# Side-chain substitutions in a minibinder against a Micrococcales AAA family ATPase

A glutamate stands out on this face of the target, an AAA family ATPase from Micrococcales. It sits just after a proline near the start of a helix, a charged side chain among small nonpolar neighbours.

The target sequence: MQKERERTHRPWLCVLAGRSGMGKTTLAKQLAQATGACYLRVDAVETALYRVQEHVGTAGYVVVHEVAASNLLLGMNVIADAVNAVPEARAAWRETAHRCGAQLTVLETVLLDGDEHRRRVESRQADIPGHHVPRWSEVQVDGWVPWNEDRDGARVVVDTTVAESALRDARGALPAP

The starting design, a helical minibinder of 63 residues: SEWIEEAAERALDWLEENRISYRSLGFDSEDEVPEALEKYFEEVGNPDIPAPFVLLFIRFMKR

In silico complex, binder last:
């Protein structure tokens, strides 16, 4: 039986948010591998831009948003990996999803154990050549604005203490196939 | 110029629509925001930059 056009396949846009060392990038990469979605990382774009210009400012976000939109308009799913520390960064993703007709899911990664958070920050090495990996002192002053759903929209909080559980929770938050 | 004021006004409207306060942007008074927006657009010369990216830049410059 054919349902009438009650449903059109819509791409989804999954936006990661979270302070450095909260497991955001690891989860985003695992989710991309599990779903086949297009993986976009602001840090990678910014690192590349620093090779050709002294001042990058907000260009990494601008580029990632445009690439995300191009893929979404072709019907491809997208995972956007960025800190998204401030309200205007978060609002920009809601606008991109709306403009592209995409289903938006926002995942805020958290790590409630402060000692583990510090350990992860202090033990990390760059996975992007030339990328500056923040030190613990830099994470402490990173300008993170606490999430407020009335202002920033809904998000799903994902605890990254156990990677398998975090991936399962993240996959469950995405729209059904 | 007139287009600069119009672009700044669009960004101010966007702030209000998204409930982002001037204090969140790092300003001490509401009156500072229009001045910062006009200065940004005057320097860049491009009225088509979407408001969230303009505001993200202005926040960055306040640091």
């Amino acid at each position: 039986m054919q349902k009438e056009r009650e449903r059109t396949h819509r791409p989804w846009l999954c936006v990661l948010a979270g302070r450095s060392g909260m497991g955001k990038t690891t989860l985003a990469k695992q989710l991309a591998q599990a779903t086949g979605a297009c993986y976009l990382r602001v840090d990678a774009v910014e690192t590349a831009l620093y090779r050709v210009q002294e001042h990058v400012g907000t260009a990494g976000y601008v580029v990632v948003h445009e690439v995300a939109a191009s893929n979404l308009l072709l019907g491809m799913n997208v995972i956007a990996d960025a800190v998204n520390a401030v309200p205007e960064a978060r609002a920009a993703w809601r606008e991109t999803a709306h403009r592209c007709g995409a289903q938006l899911t926002v995942l805020e990664t958290v790590l409630l154990d402060g000692d583990e958070h510090r350990r992860r920050v202090e033990s990390r090495q760059a996975d992007i050549p030339g990328h500056h990996v923040p030190r613990w002192s830099e994470v402490q002053v990173d300008g993170w604005v606490p999430w407020n759903e009335d202002r920033d929209g809904a998000r799903v909080v994902v605890d990254t203490t156990v990677a398998e559980s975090a991936l399962r929770d993240a996959r469950g938050a995405l729209p059904a196939p | 110029s007139e287009w600069i004021e119009e672009a700044a006004e669009r960004a101010l409207d966007w702030l209000e629509e998204n409930r982002i306060s001037y204090r969140s942007l790092g300003f001490d008074s509401e009156d500072e925001v229009p001045e910062a927006l006009e200065k940004y657009f005057e320097e860049v010369g491009n009225p088509d930059i979407p408001a969230p990216f303009v505001l993200l830049f202005i926040r960055f410059m306040k640091r």

All structures and binding outcomes here were computed rather than measured. Each step made a substitution in the reference, meaning the best design up to that point, and was judged against it.

## Step 1: S24D

Given S24D, the model expected greatly improved binding. The starting design, with serine at this loop position, could not be placed on the target with any confidence. The variant had a defined interface, in which binder D24 lay against target R151 and formed a salt bridge with it.

A serine hydroxyl can make hydrogen bonds, but it cannot balance an arginine's charge as a carboxylate does. The ion pair plausibly anchored the loop and helped settle the whole binder in one orientation. S24D was carried forward in the new reference.

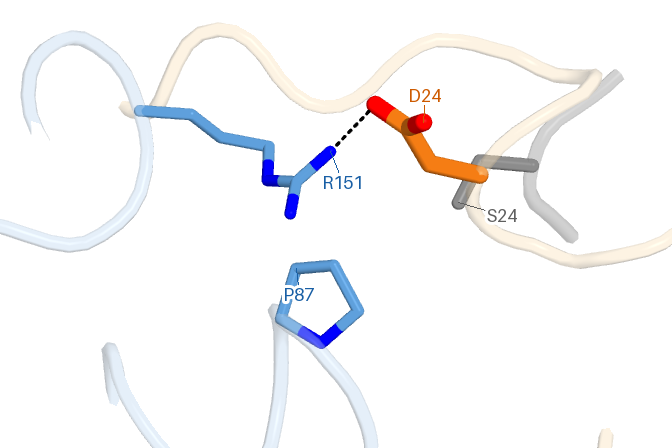
S24D near target P87 and R151, with the old side chain in gray, the new one in orange and the target's residues in blue. Here and below, any dashes link polar atoms that lie close in one sampled model; a bond that most other predictions lack is treated as absent in the text.

## Step 2: R59K

R59K seemed to diminish predicted affinity sharply. In the reference, R59 reached out from the binder's third helix to rest on target V86 and form a salt bridge with target E88, the glutamate after the proline. With lysine there, the model found no reliable arrangement for the complex.

Lysine kept the positive charge, so the loss more likely reflected shape. Arginine ends in a broad, flat guanidinium group that can lie against a nonpolar surface while engaging a carboxylate, which lysine's compact amino group does less well. R59 stayed.

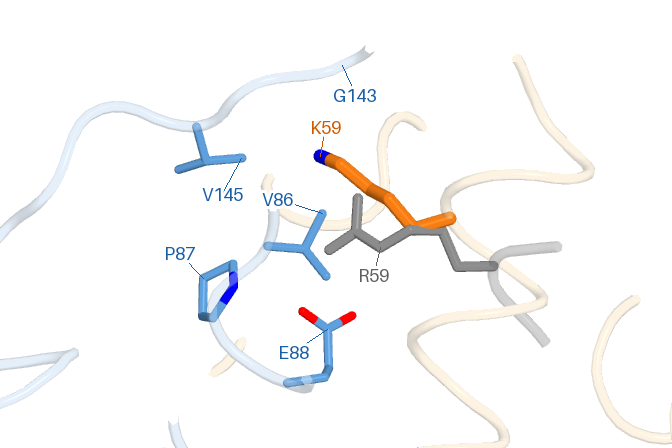
R59K on the binder, with target V86, P87, E88, G143 and V145.

## Step 3: W14H

The W14H variant was predicted to bind far less avidly than the reference. W14, on the binder's first helix, had spread its indole over target E88, A91 and E95 and made a hydrogen bond to E95. The histidine variant could not be positioned with confidence.

Histidine also has a ring nitrogen able to donate a hydrogen bond, but it is smaller and more polar. It probably could not cover the alanine and the aliphatic stems of the glutamates as tryptophan had. The reference kept W14.

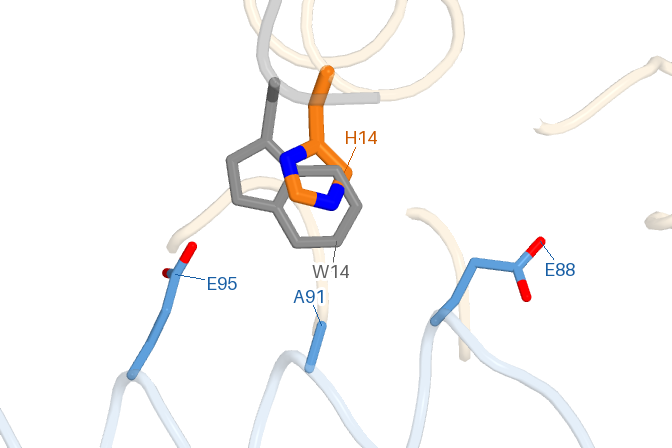
W14H beside target E88, A91 and E95.

## Step 4: I20H

Computed binding strength for the I20H variant was much lower than for the reference. The binder's loop residue I20 had nestled against target P87, E88 and R151, and once it was replaced the binding mode became uncertain.

Although that patch carries charges, the proline ring and the methylene groups of glutamate and arginine offer a good deal of hydrocarbon. A branched aliphatic side chain presumably suited it better than a flat, polar imidazole. I20H was dropped.

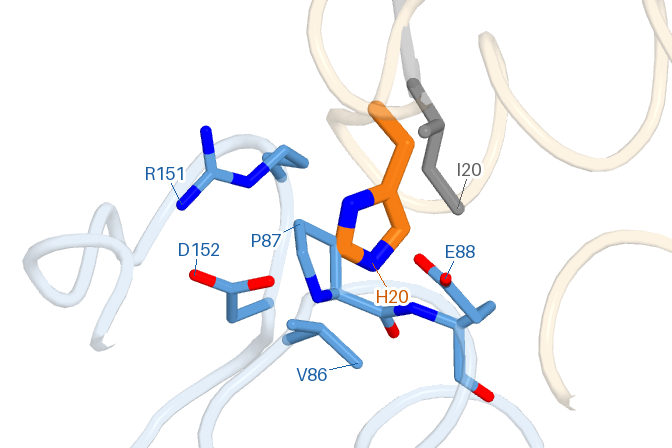
I20H, overlaid on the earlier design's pose, with target V86, P87, E88, R151 and D152.

## Step 5: R19G

For the R19G variant, the model's verdict was a severely impaired binder. R19, in the same binder loop, had donated a hydrogen bond to the backbone of target D150. The glycine variant gave no dependable complex to inspect.

Glycine removes the side chain and also lets the backbone sample many more conformations, which could have loosened the loop that presents binder I20 and D24. This step could not separate the missing hydrogen bond from the added flexibility. R19 was retained.

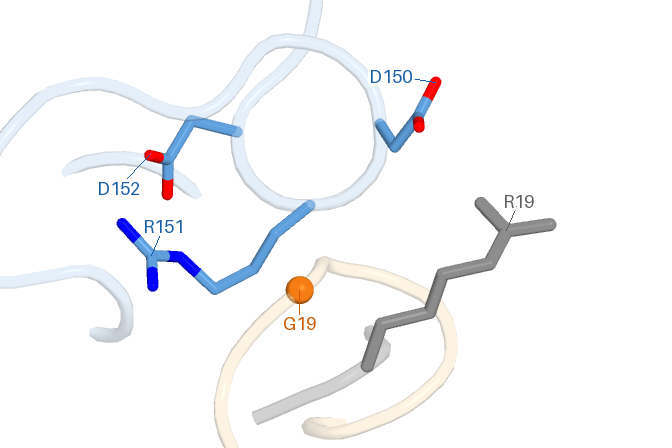
R19G, overlaid on the earlier design's pose, near target D150, R151 and D152.

## Step 6: P52H

With P52H, the model expected greatly diminished binding. P52, early in the binder's third helix, had sat against target A92, whereas the histidine variant had no well-defined placement.

Packing against an alanine brings the partners close together, and the compact proline ring fits such a space. Histidine may have been too bulky or too polar, and losing proline's backbone constraint may also have disturbed the start of the helix. The reference was unchanged.

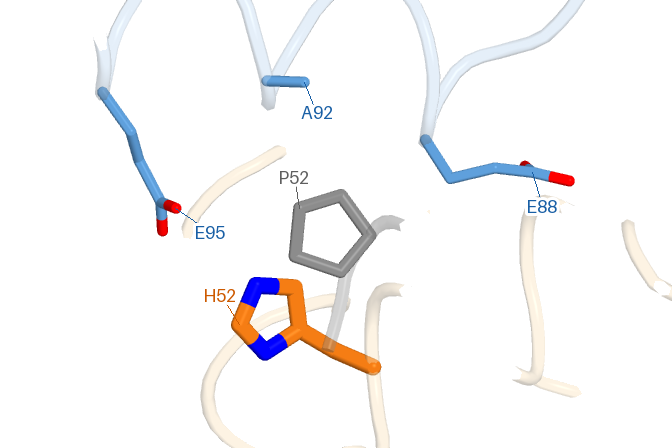
P52H, overlaid on the earlier design's pose, with target E88, A92 and E95.

## Step 7: F57S

F57S appeared to enhance affinity in the prediction. The phenylalanine, on the binder's third helix, had only grazed target T58, while the serine made a hydrogen bond to it.

A large hydrophobic ring contributes little to an interface that hardly buries it. A small hydroxyl group was plausibly the better neighbour for threonine, although simply removing the bulk may have helped too. F57S joined S24D in the reference.

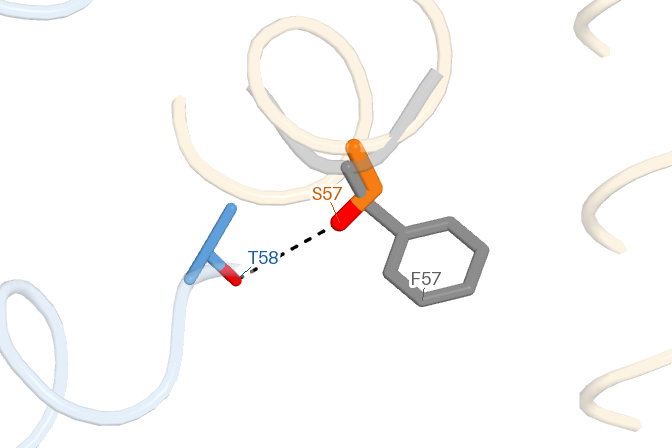
F57S next to target T58.

## Step 8: L56M

The L56M variant was judged by the model likely to bind more avidly than the reference. Leucine at this position in the binder's third helix had touched target T58, Y61, E88 and A89, and methionine touched the same residues. Nearby, binder S57 lost its hydrogen bond to target T58, and binder F60 no longer rested on that threonine.

These contacts did not explain the gain. The longer, unbranched methionine may have moulded itself more closely to the same surface. The design also improved despite losing the serine's hydrogen bond, which suggested that the bond was dispensable. L56M was carried forward.

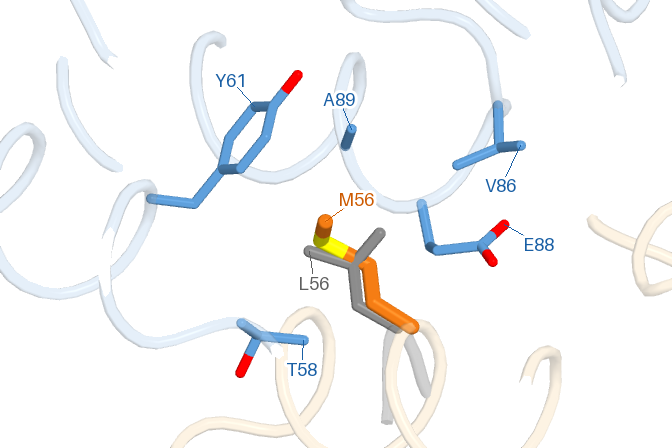
L56M among target T58, Y61, V86, E88 and A89.

## Step 9: P34R

Modelled binding strength for the P34R variant was higher than for the reference. Position 34 lay in the binder's second helix, and neither proline nor arginine kept up any contact with the target, so the interface offered no direct explanation.

An effect on the binder's own fold was possible. Proline lacks the amide hydrogen used in helical hydrogen bonding, whereas arginine is comfortable in helices and might pair with the acidic residues nearby in the binder. P34R was kept, making the reference S24D/P34R/L56M/F57S.

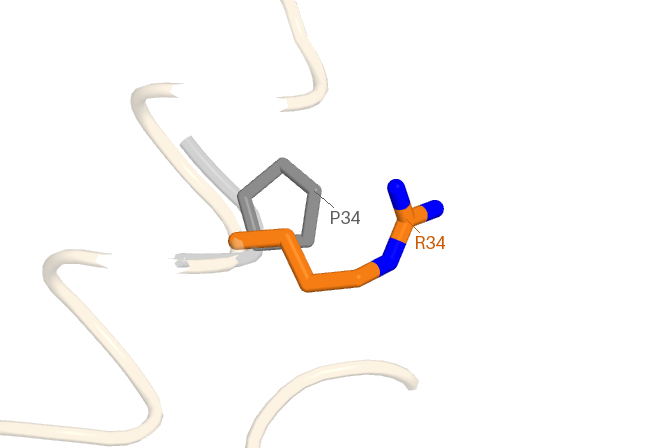
P34R on the binder, with no target residue near enough to be drawn.

## Step 10: R59K

When R59K was tried in this newer reference, the predicted verdict was again a badly impaired binder. This time the contacts could be compared. Binder K59 preserved the salt bridge to target E88 but gave up the packing that arginine had made against target V86.

The charge pair alone was evidently insufficient, and the result pointed to coverage of the valine as an important part of what arginine supplied. The gains made elsewhere had not made lysine tolerable, and R59 remained.

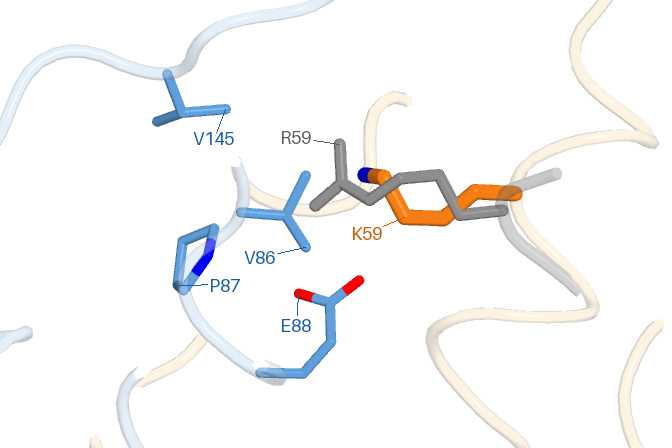
R59K with target V86, P87, E88 and V145.

## Step 11: R59H

Given R59H, the model expected essentially unaltered binding. Binder H59 lay against target V86 and E88, and a hydrogen bond to E88 took the place of arginine's salt bridge.

Histidine is usually considered a less conservative replacement for arginine than lysine is, yet it fared much better here. Arginine and histidine both have a planar, nitrogen-bearing group, and both covered the valine while making a polar contact with the glutamate. That combination seemed to matter more than a full positive charge. With no clear gain, the reference kept R59.

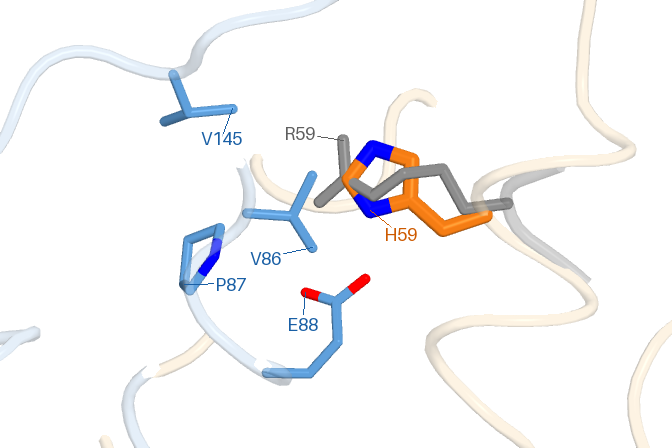
R59H with target V86, P87, E88 and V145.

## Step 12: F53L

F53L seemed to cut the computed affinity drastically. From the binder's third helix, F53 had spanned target Y61, V62 and H65, which lie along one side of a helix. Leucine reached only V62.

The position stayed hydrophobic, but the contacts with the target's tyrosine and histidine disappeared. The patch probably needed the reach and flat face of a phenyl ring, which can interact favorably with other aromatic side chains. F53 was retained.

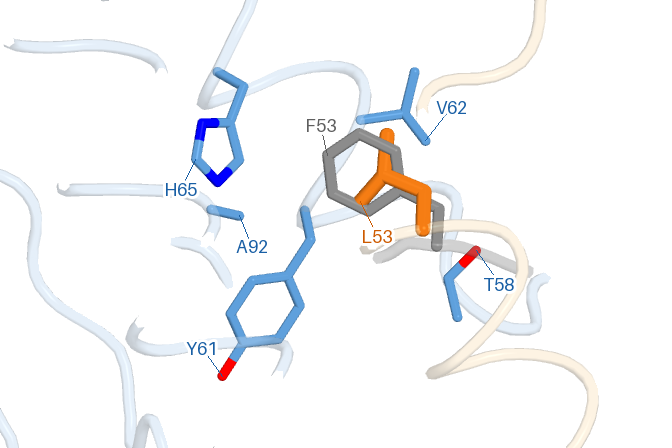
F53L facing target T58, Y61, V62, H65 and A92.

## Step 13: I20M

The I20M variant was expected to bind less avidly than the reference. Methionine maintained the binder loop's contacts with target P87 and E88 but lost the one with R151. Elsewhere, binder N18 lost its hydrogen bond to target R94, while binder F53 picked up a contact with target A92.

The penalty was milder than histidine's had been in an earlier reference, consistent with a preference for nonpolar side chains. Shape apparently counted as well, and the stiffer, branched isoleucine may have held the loop and its neighbours in better register. I20M was not kept.

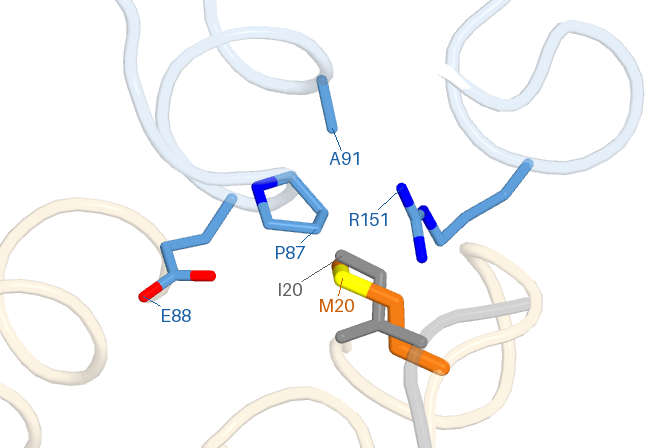
I20M beside target P87, E88, A91 and R151.

## Step 14: R63N

Predicted binding strength for the R63N variant was about level with the reference. R63, the binder's last residue, had merely brushed target D142 and G143 in a loop, and asparagine made no lasting contact.

An arginine near an aspartate might look useful, but no salt bridge had formed between them. Chain ends are often mobile and well solvated, so there was probably little to lose. The reference stayed as it was.

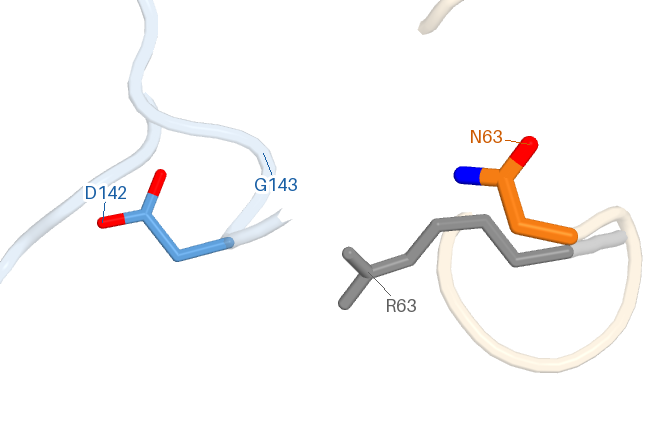
R63N near target D142 and G143.

## Step 15: R63S

The computed verdict on R63S was a roughly equivalent binder. Like asparagine, serine gave up the faint contact with target D142 and G143 and formed nothing persistent in its place.

A long cation, a neutral amide and a small alcohol had now performed about alike, suggesting that the binder's C-terminal side chain contributed little to recognition. R63 was left in place.

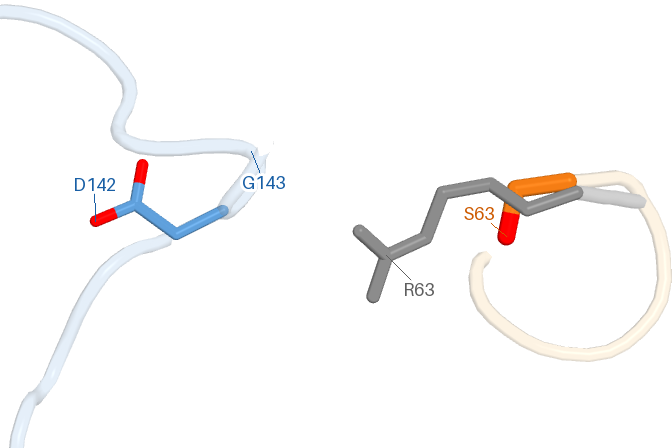
R63S near target D142 and G143.

## Step 16: L25F

With L25F, the model expected diminished binding. The binder's loop residue L25 had been at the very edge of contact with target E88, and phenylalanine settled against that glutamate. Binder F53 also gained a contact with target A92, but binder D24 stopped packing against target R151.

The larger ring may have shifted the loop, gaining its own contact at the expense of the neighbouring aspartate. As with I20M, a poorer prediction came with lost packing on target R151, and the added contact at target A92 did not make up for it. L25F was dropped.

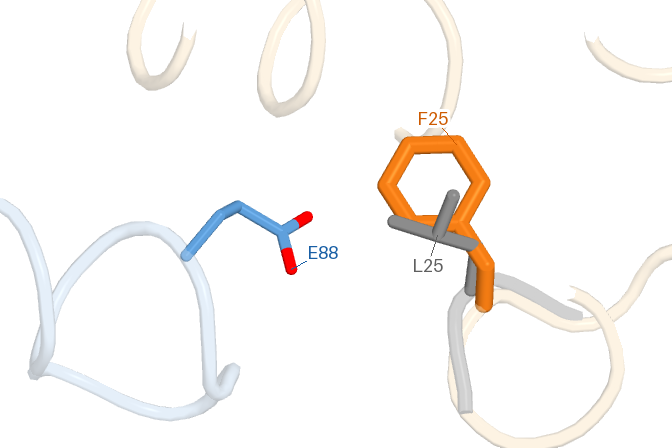
L25F beside target E88.

## The final design and what the target favors

The best design was S24D/P34R/L56M/F57S, the reference since step 9. It was predicted to bind far better than the starting design, and its interface was modelled with confidence.

Its sequence: SEWIEEAAERALDWLEENRISYRDLGFDSEDEVREALEKYFEEVGNPDIPAPFVLMSIRFMKR

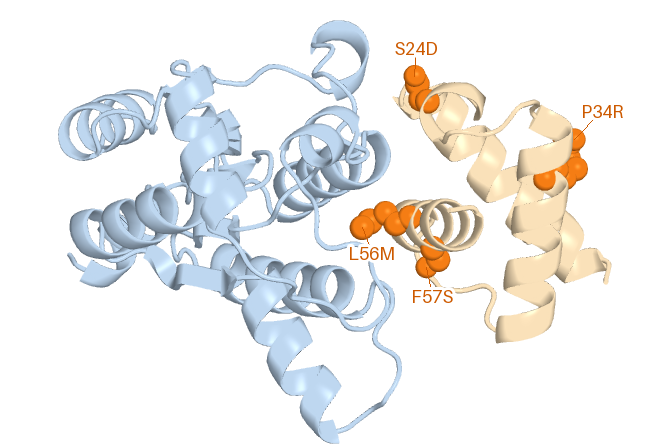
The whole final complex, with the target in pale blue, the binder in pale orange and the side chains that differ from the start as orange spheres.

In the final model, binder W14, I20, L55, M56 and R59 surrounded target E88, combining packing along its side chain with a salt bridge to its carboxylate. On one flank, binder F53 covered target Y61, V62 and H65. On the other, binder R19, I20 and D24 gathered around target R151. Binder N18 rested on target A91 and hydrogen-bonded to R94, although neither it nor binder L55 was varied.

In the binder's first helix and the following loop, the predictions favored a large aromatic hydrogen-bond donor at 14, arginine over glycine at 19, a branched aliphatic residue at 20 and a carboxylate at 24. In the third helix they favored compact proline at 52, an aromatic ring at 53, flexible methionine at 56 and small, polar serine at 57. Position 59 did best with arginine or histidine, which engaged both V86 and E88 of the target. Away from the interface, arginine was preferred to proline at binder position 34, while position 63 tolerated each residue tried.

The changes to avoid, on these predictions, were histidine at binder positions 14, 20 or 52, glycine at 19 and phenylalanine at 25. The same held for the seemingly conservative R59K, F53L and I20M, each of which preserved charge or hydrophobicity but gave up part of the packing against the target.